Minibinder variants against an ATP-binding protein

The target was an ATP-binding protein from Pseudomonadota, possibly a single domain of it.

Target sequence: MDQETNIVACSDTAALHMVCGKIASGKSSLTARLAAAPRRVLLSEDKWIACLYPDEIHTLSDYMNRTARIRTLLTDHIVSLLTAGTSVVLDFPFNTVGARTWGASLYRAAGCEHRLHYLEVSDEICKSRLKARNLSGEHPFQTSEEQFDQITSYFVPPAHGEGFNLITYDETGKVRY

Starting binder: MSPDEIADLVLILLRGFRYMELEEVQEEIKKMGEDNPVAQALRRIFKLFGIDDPSKMSEEEKTKAKRRMLRLIL

Co-folded model of the target and the binder:
């Protein structure tokens, strides 16, 4: 009885974790913190690309075809992890409605819990952090506000109608209630 | 094409840019067509980073421009 219950209990304990937010909002730090919890597996799209396809990407079609292959393979694997009771943290881009739709298909297929973690950080703070980051290190430069504004214009904040279990975070990485 | 679809493709393709030389990216954008709204958005972004015509840029200029753009995407 208990072993059968444990085998089928993925929806009670396992959850799919997705993270979104503007550049310099703290996505990498939050992702690492989420993945550190027990019984969670971190999957990173960029790590898979780097491992599987060194020196193979020379066109945008190359990139899109290879990322599609990765997602096709990982879709079934992620669902299997979730149904087996393992939580999954996805280090994948979730800054658009289309990206989040793919994420939703995973937890729906698994029949499990999910969290969309949203770093709701003001443009002013993101710009300040980005400026500090880009002025440090080996090749410093000054990022213009126009460059920041143009890139961040493609970020689509998660909307109520998307149906996610949304957890919102402030600029310090603490949950906003 | 909706604004959400444009945003999705722009961000996907910018992430792909890290693997390509600027000349390769320029060729790919040209293949998309002048009236393609994703191509138009990518051209505006590249112009903001000083990438108008890679054939007129030194290797140092191309390296700096690509590095600066990637820091805002990654």
């Amino acid at each position: 009885m208990d072993q059968e219950t444990n085998i089928v209990a993925c929806s009670d304990t396992a959850a799919l974790h997705m993270v979104c937010g503007k550049i310099a909002s703290g996505k990498s730090s939050l992702t690492a913190r989420l993945a550190a919890a027990p019984r969670r597996v971190l999957l990173s799209e960029d790590k898979w690309i780097a491992c599987l396809y060194p020196d193979e990407i020379h066109t945008l079609s190359d990139y899109m075809n290879r990322t599609a292959r990765i997602r096709t393979l990982l879709t079934d694997h992620i669902v299997s992890l979730l149904t087996a009771g393992t939580s999954v943290v996805l280090d994948f881009p979730f800054n658009t409605v289309g990206a989040r739709t793919w994420g939703a298909s995973l937890y729906r297929a698994a029949g499990c819990e999910h969290r969309l973690h949203y770093l709701e950080v003001s443009d002013e703070i993101c710009k300040s952090r980005l400026k500090a980051r880009n002025l440090s290190g080996e090749h410093p430069f000054q990022t213009s506000e126009e460059q920041f504004d143009q890139i961040t214009s493609y970020f689509v904040p998660p909307a109520h109608g998307e149906g996610f279990n949304l957890i919102t975070y402030d600029e310090t990485g603490k949950v906003r209630y | 094409m909706s604004p959400d679809e444009i945003a999705d493709l722009v961000l996907i393709l910018l992430r792909g840019f890290r693997y390509m030389e600027l000349e390769e990216v320029q060729e790919e954008i040209k293949k998309m067509g002048e009236d393609n709204p994703v191509a138009q958005a990518l051209r505006r972004i590249f112009k903001l980073f000083g990438i108008d015509d890679p054939s007129k840029m030194s290797e140092e200029e191309k390296t700096k421009a690509k590095r600066r753009m990637l820091r805002l995407i990654l």

All structures and effects on binding described here were computed by a model, and none was measured.

The first variant, Ala7Met + Leu11Tyr, was predicted to be neutral and was not kept. In the binder's first helix, Met7 preserved alanine's contact with target Tyr154 and also reached Val156. Binder Leu11 had rested on Tyr154 too, whereas the larger tyrosine lay against target Pro93, Asn95 and Thr96. The new contacts may have done no more than make up for those lost.

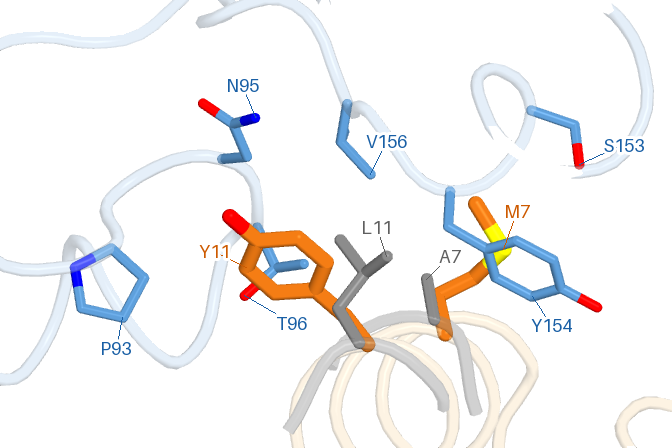
Leu11Tyr and Ala7Met, with old side chains in gray, new ones in orange, and target residues including Pro93, Thr96 and Tyr154 in blue. These views use one predicted model apiece and draw its polar contacts as dashes; the description keeps to bonds found in a majority of the models.

Glu24Asn + Ile45Leu + Arg68Lys came out level with the starting design. Binder position 24, in the second helix, only grazed target His58 with either side chain. In the third helix, Leu45 held on to target Gln150 and Ile151 but lost Tyr154. In the fourth, Lys68 stayed on target Phe141, adding contact with Thr143 and a hydrogen bond to the Gln142 backbone. These conservative mutations were not carried forward.

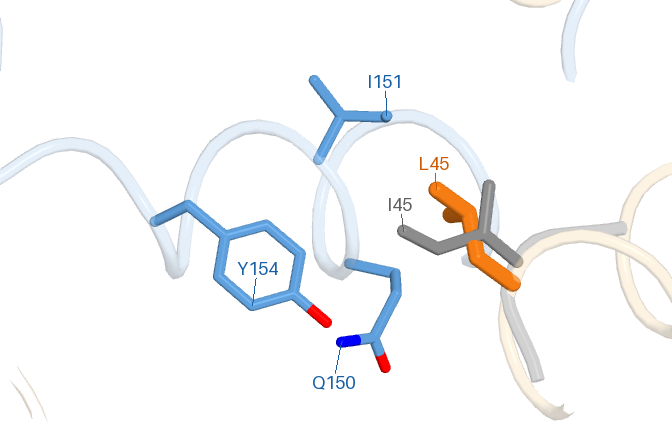
Ile45Leu beside target Gln150, Ile151 and Tyr154.

Leu14Ile + Arg15Met + Leu72Arg was predicted to be harmless, though no improvement. In the first helix, Ile14 lost a faint contact with target Ile151, while the uncharged Met15 stayed on target Pro93 but gave up the salt bridge to Asp46. Binder Leu72, in the fourth helix, had nestled among target Leu130, Thr143, Gln147 and Ile151, whereas arginine merely brushed Ile23 and Ile151. The contacts did not explain why these losses were tolerated.

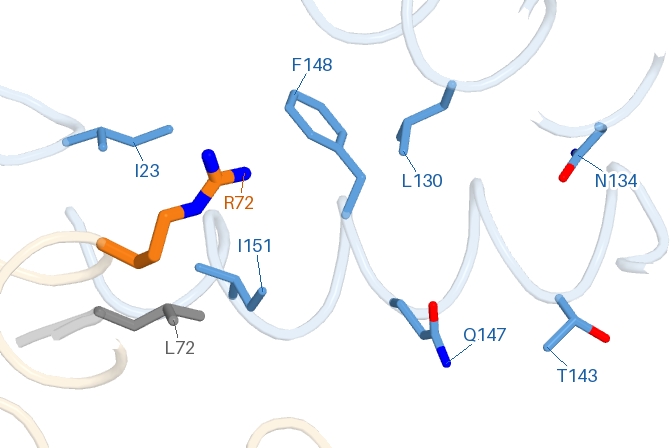
Leu72Arg among target Ile23, Leu130, Thr143, Gln147 and Ile151.

Tyr19Pro was predicted to be strongly deleterious. At the end of the binder's first helix, the tyrosine had lain against target Ile49, Ile57 and Tyr63, and proline reached only Ile57. Farther away, binder Arg67 and Arg71 lost their contacts with target His139. A broad aromatic ring probably suited the hydrophobic patch, and proline, which lacks a backbone amide hydrogen, may also have distorted the helix.

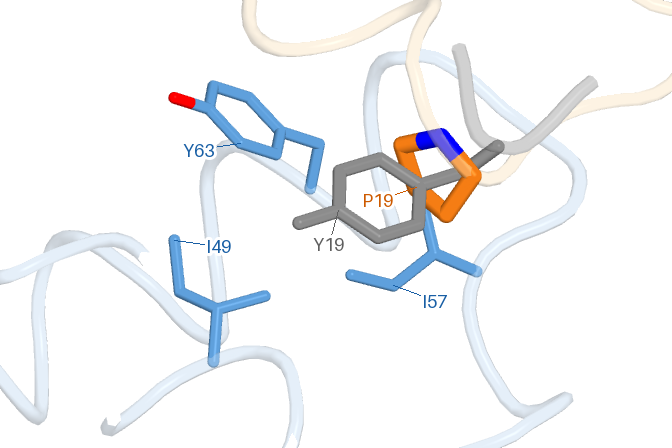
Tyr19Pro with target Ile49, Ile57 and Tyr63.

With Arg71Phe, the design was about as likely to bind as the start, by the model. This fourth-helix arginine had touched target Phe141 and formed hydrogen bonds to the His139 backbone and, through its own backbone, to Arg133. Phenylalanine simply leaned on target Arg133. Either that packing compensated, or the hydrogen bonds had contributed little.

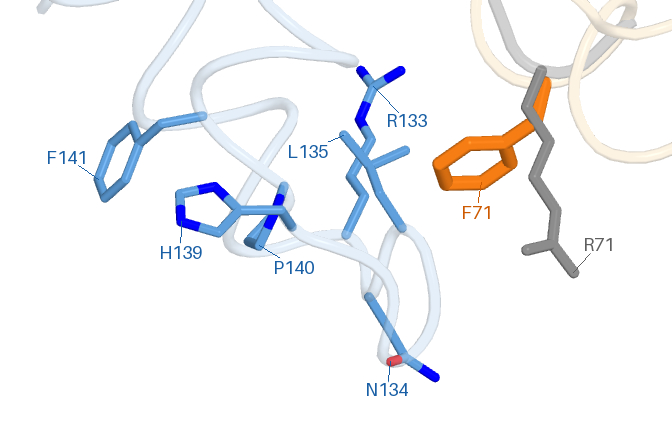
Arg71Phe near target Arg133, His139 and Phe141.

Glu24Asp + Arg67Lys + Arg71Lys was neutral in the prediction. Binder Asp24 remained at the fringe of target His58. In the fourth helix, Lys67 lost arginine's contact with target His139, and Lys71 only skimmed target Ile23 and Arg133. The lysines preserved the positive charge without the close contacts, which suggested that those contacts were dispensable.

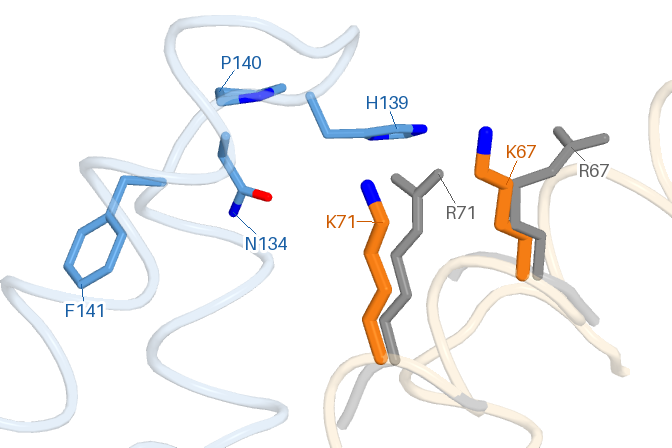
Arg71Lys and Arg67Lys with target Asn134, His139, Pro140 and Phe141.

Arg71Lys alone was predicted to be harmless, and the starting binder remained the best design so far. The hydrogen bonds to target Arg133 and His139 and the packing on Phe141 gave way to a glancing contact with Ile23. Binder Arg67 also came away from target His139. This single mutation supported the inference that position 71 did not need arginine.

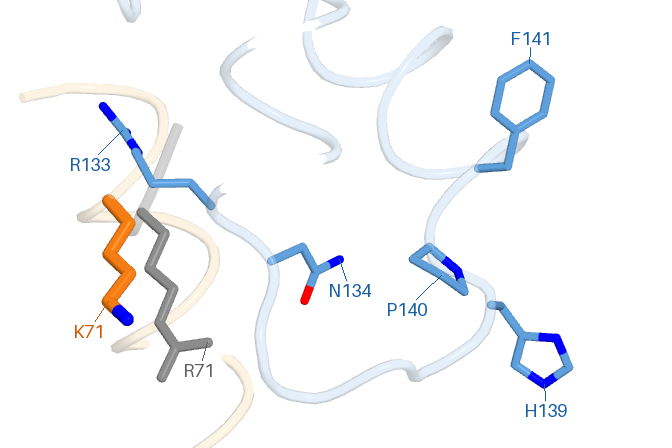
Arg71Lys alongside target Arg133, His139 and Phe141.

Asp4Pro + Tyr19Pro + Arg68Glu came out far behind in the prediction. Binder Asp4 had touched target Val97, Tyr19 had covered the patch around target Ile57, and Arg68 had met target Phe141. The model could not place this variant on the target reliably, so its contacts were unknown. Tyr19Pro could have accounted for the drop, given its effect alone, but a second proline in the first helix and the charge reversal may have contributed.

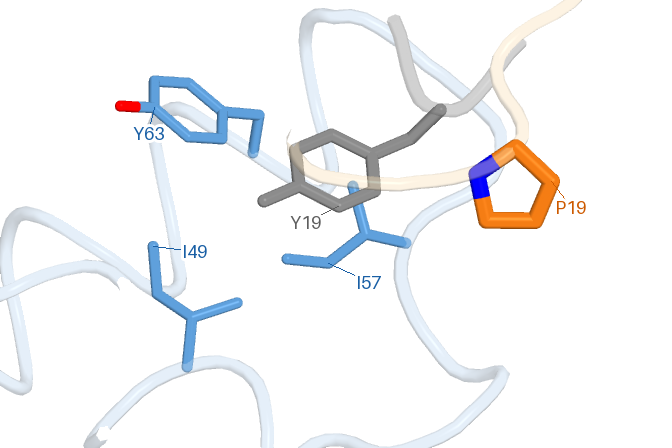
Tyr19Pro shown with target residues Ile49, Ile57 and Tyr63.

Asp8Gln + Val10Trp was predicted to be neutral and was set aside. Both mutations lay in the first helix. Where valine had touched only target Tyr154, tryptophan also spread over Asn95, Thr96, Ile151 and Phe155 and formed a hydrogen bond to the Tyr154 backbone. However, binder Gln8 lost aspartate's hydrogen bond to target Thr96, and the binder shifted, with its Ala7 and Leu11 leaving Tyr154. The bulky ring seemed to gain contacts at the expense of its neighbors.

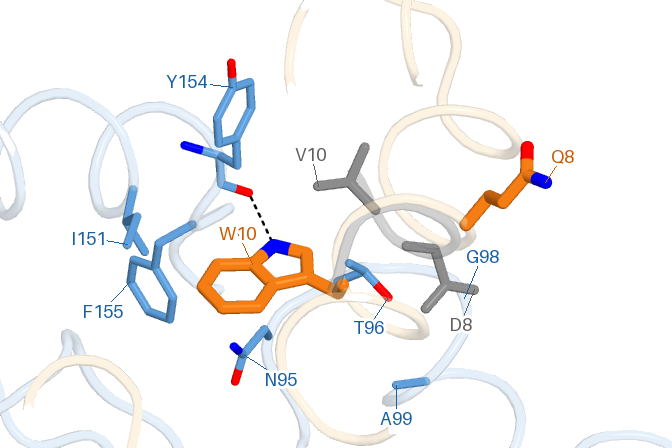
Val10Trp and Asp8Gln near target Asn95, Thr96, Ile151, Tyr154 and Phe155.

Ala41His was predicted to be beneficial and became the best design so far. In the binder's third helix, alanine had already touched target Tyr154, and histidine kept that contact while adding a hydrogen bond to it. A polar ring can both pack against a tyrosine and pair with its hydroxyl, which plausibly explained the gain. Elsewhere, binder Leu72 reached target Ile23, while contacts with target Val97, Arg133 and His139 were lost.

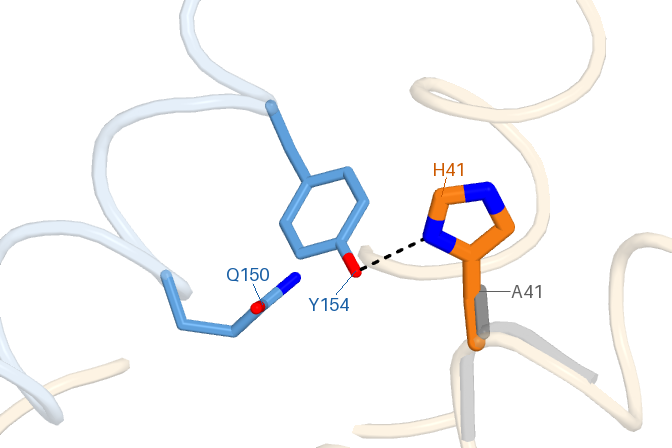
Ala41His next to target Gln150 and Tyr154.

Added to the His41 design, Ala7Phe + Phe17Trp + Leu48Lys was predicted to be harmful and was dropped. Binder Phe7 still met target Tyr154, but Trp17, also in the first helix, largely lost phenylalanine's contact with target Leu60. In the third helix, Lys48 retained leucine's contacts with target Glu146, Gln147 and Gln150. Binder Ile12 also parted from target Met64. Looser packing around Leu60 and Met64 was a possible cause, although no mutation was tested separately.

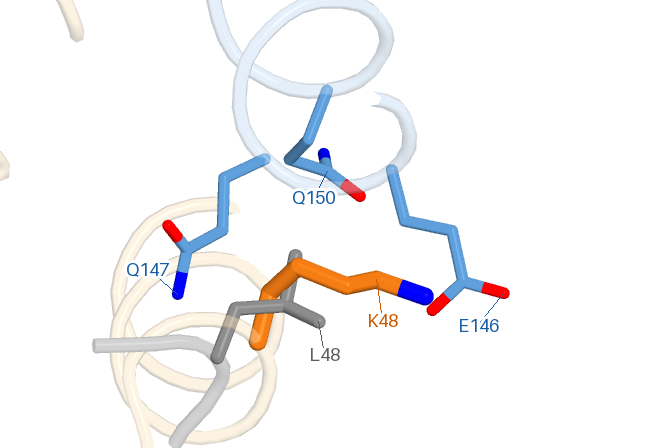
Leu48Lys beside target Glu146, Gln147 and Gln150.

Gly16Ser + Glu28Asp came out even with the His41 design, which was retained. Serine, in the first helix, turned a marginal contact with target Tyr63 into a closer one. In the second helix, the shorter Asp28 still lay against target Thr59 and Leu60 and kept the hydrogen bond to the Leu60 backbone. Either acidic side chain therefore appeared able to serve there.

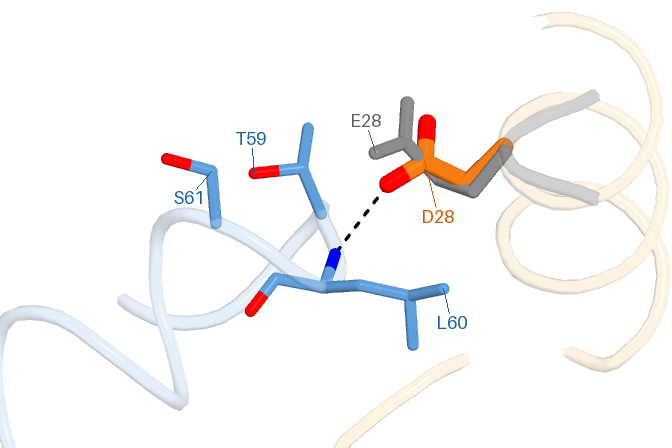
Glu28Asp with target Thr59, Leu60 and Ser61.

Met20Ala + Arg68Gln made the design more likely to bind, by the model, and both mutations were carried forward with His41. In the loop after the first helix, methionine had covered target Ile57, His58 and Thr59, whereas alanine touched only Thr59. Binder Gln68 settled on target Phe141, where arginine in the His41 design had only brushed His139. Binder Arg15 and Val25 also gained contacts with target Tyr63 and Leu60, respectively. The smaller loop residue may have allowed a closer fit, but the two mutations' contributions could not be separated.

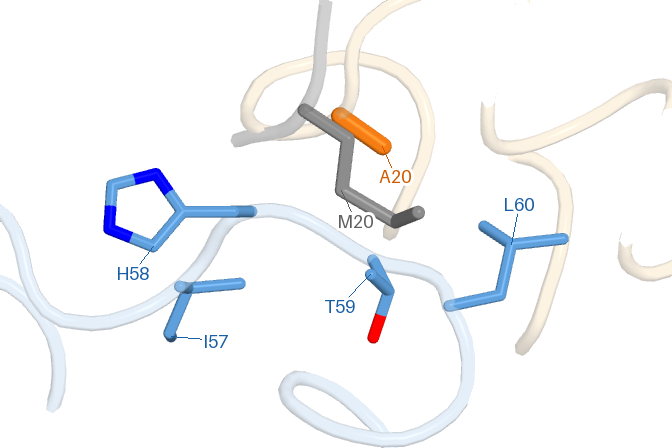
Met20Ala near target Ile57, His58, Thr59 and Leu60.

Gly16Tyr + Leu72Gly was predicted to be neutral against this new best and was not adopted. Binder Tyr16 stretched across target Ile57 through Leu60 and Tyr63, with a hydrogen bond to the His58 backbone. Gly72, lacking a side chain, surrendered leucine's close packing against target Leu130, Thr143, Gln147, Phe148 and Ile151. A gain may have offset a loss, although the earlier variant containing Leu72Arg had also tolerated removal of this leucine.

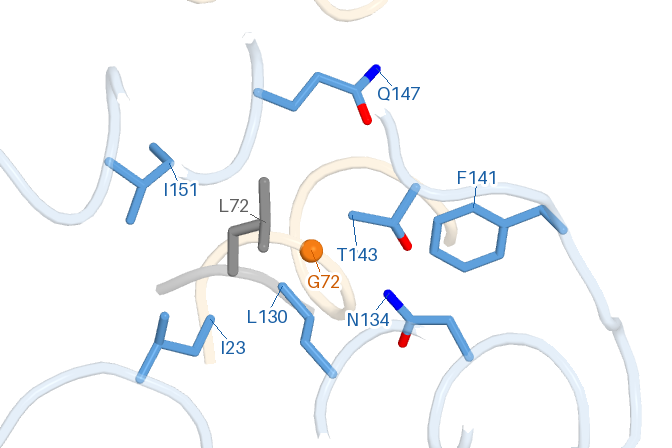
Leu72Gly amid target Leu130, Thr143, Gln147 and Ile151.

Ala7Lys + Glu21Asp + Arg71Ala came out ahead in the prediction and was kept. In the binder's loop, Glu21 had hardly reached target His58, but Asp21 sat against it, forming a backbone-to-backbone hydrogen bond as well as one from its side chain. Binder Lys7 stayed on target Tyr154, and Ala71 stayed on target Phe141. Binder Leu9, Leu11 and Leu14 gained contacts with target Met64, Thr96 and Tyr154, respectively. The closer pairing with His58 offered a plausible explanation, though Glu21Asp was never tried alone.

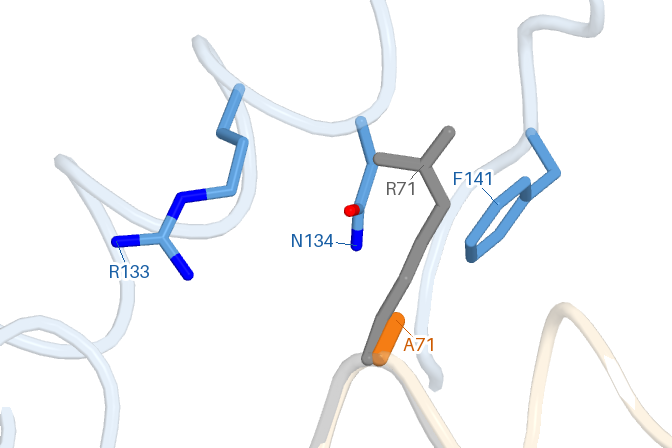
Arg71Ala with target Arg133, Asn134 and Phe141.

The best design overall carried Ala7Lys + Met20Ala + Glu21Asp + Ala41His + Arg68Gln + Arg71Ala. It came out far ahead of the start in the prediction, and its interface was modelled with confidence.

Final binder: MSPDEIKDLVLILLRGFRYADLEEVQEEIKKMGEDNPVAQHLRRIFKLFGIDDPSKMSEEEKTKAKRQMLALIL

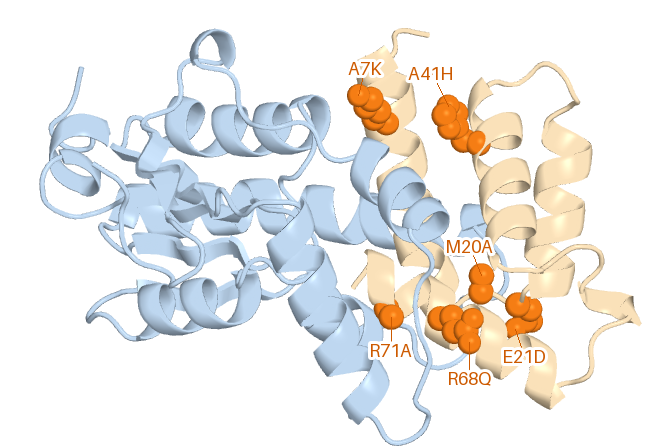
The whole final complex, with the target in pale blue, the binder in pale orange, and side chains that differ from the start as orange spheres.

Taken together, the predictions favored a binder that covered the target's hydrophobic patches and placed hydrogen bonds beside them. Binder Val10, Leu11, Leu14 and Ile45 gathered around target Tyr154, with histidine at binder position 41 supplying the only gain traced to a single mutation. Nonpolar binder residues 9, 12, 13, 17 and 25 covered target Leu60 and Met64, and the aromatic Tyr19 covered target Ile49, Ile57 and Tyr63. Nearby, the favored design had a small residue at 20, aspartate at 21 for target His58, and an acid at 28 for the backbone at target Leu60. Binder Arg15 and Arg18 paired with target Asp46, and binder Leu48, Phe49 and Leu72 lay around target Gln147, although Arg15 and Leu72 were replaceable in combination with other mutations. Positions 67, 68 and 71 did not appear to need arginine.

The predictions weighed most heavily against proline in place of binder Tyr19, and also against the combination of Phe7, Trp17 and Lys48. Variants with large aromatic residues at binder positions 10, 11 or 16 made new contacts but gave up others, and none was predicted to bind better.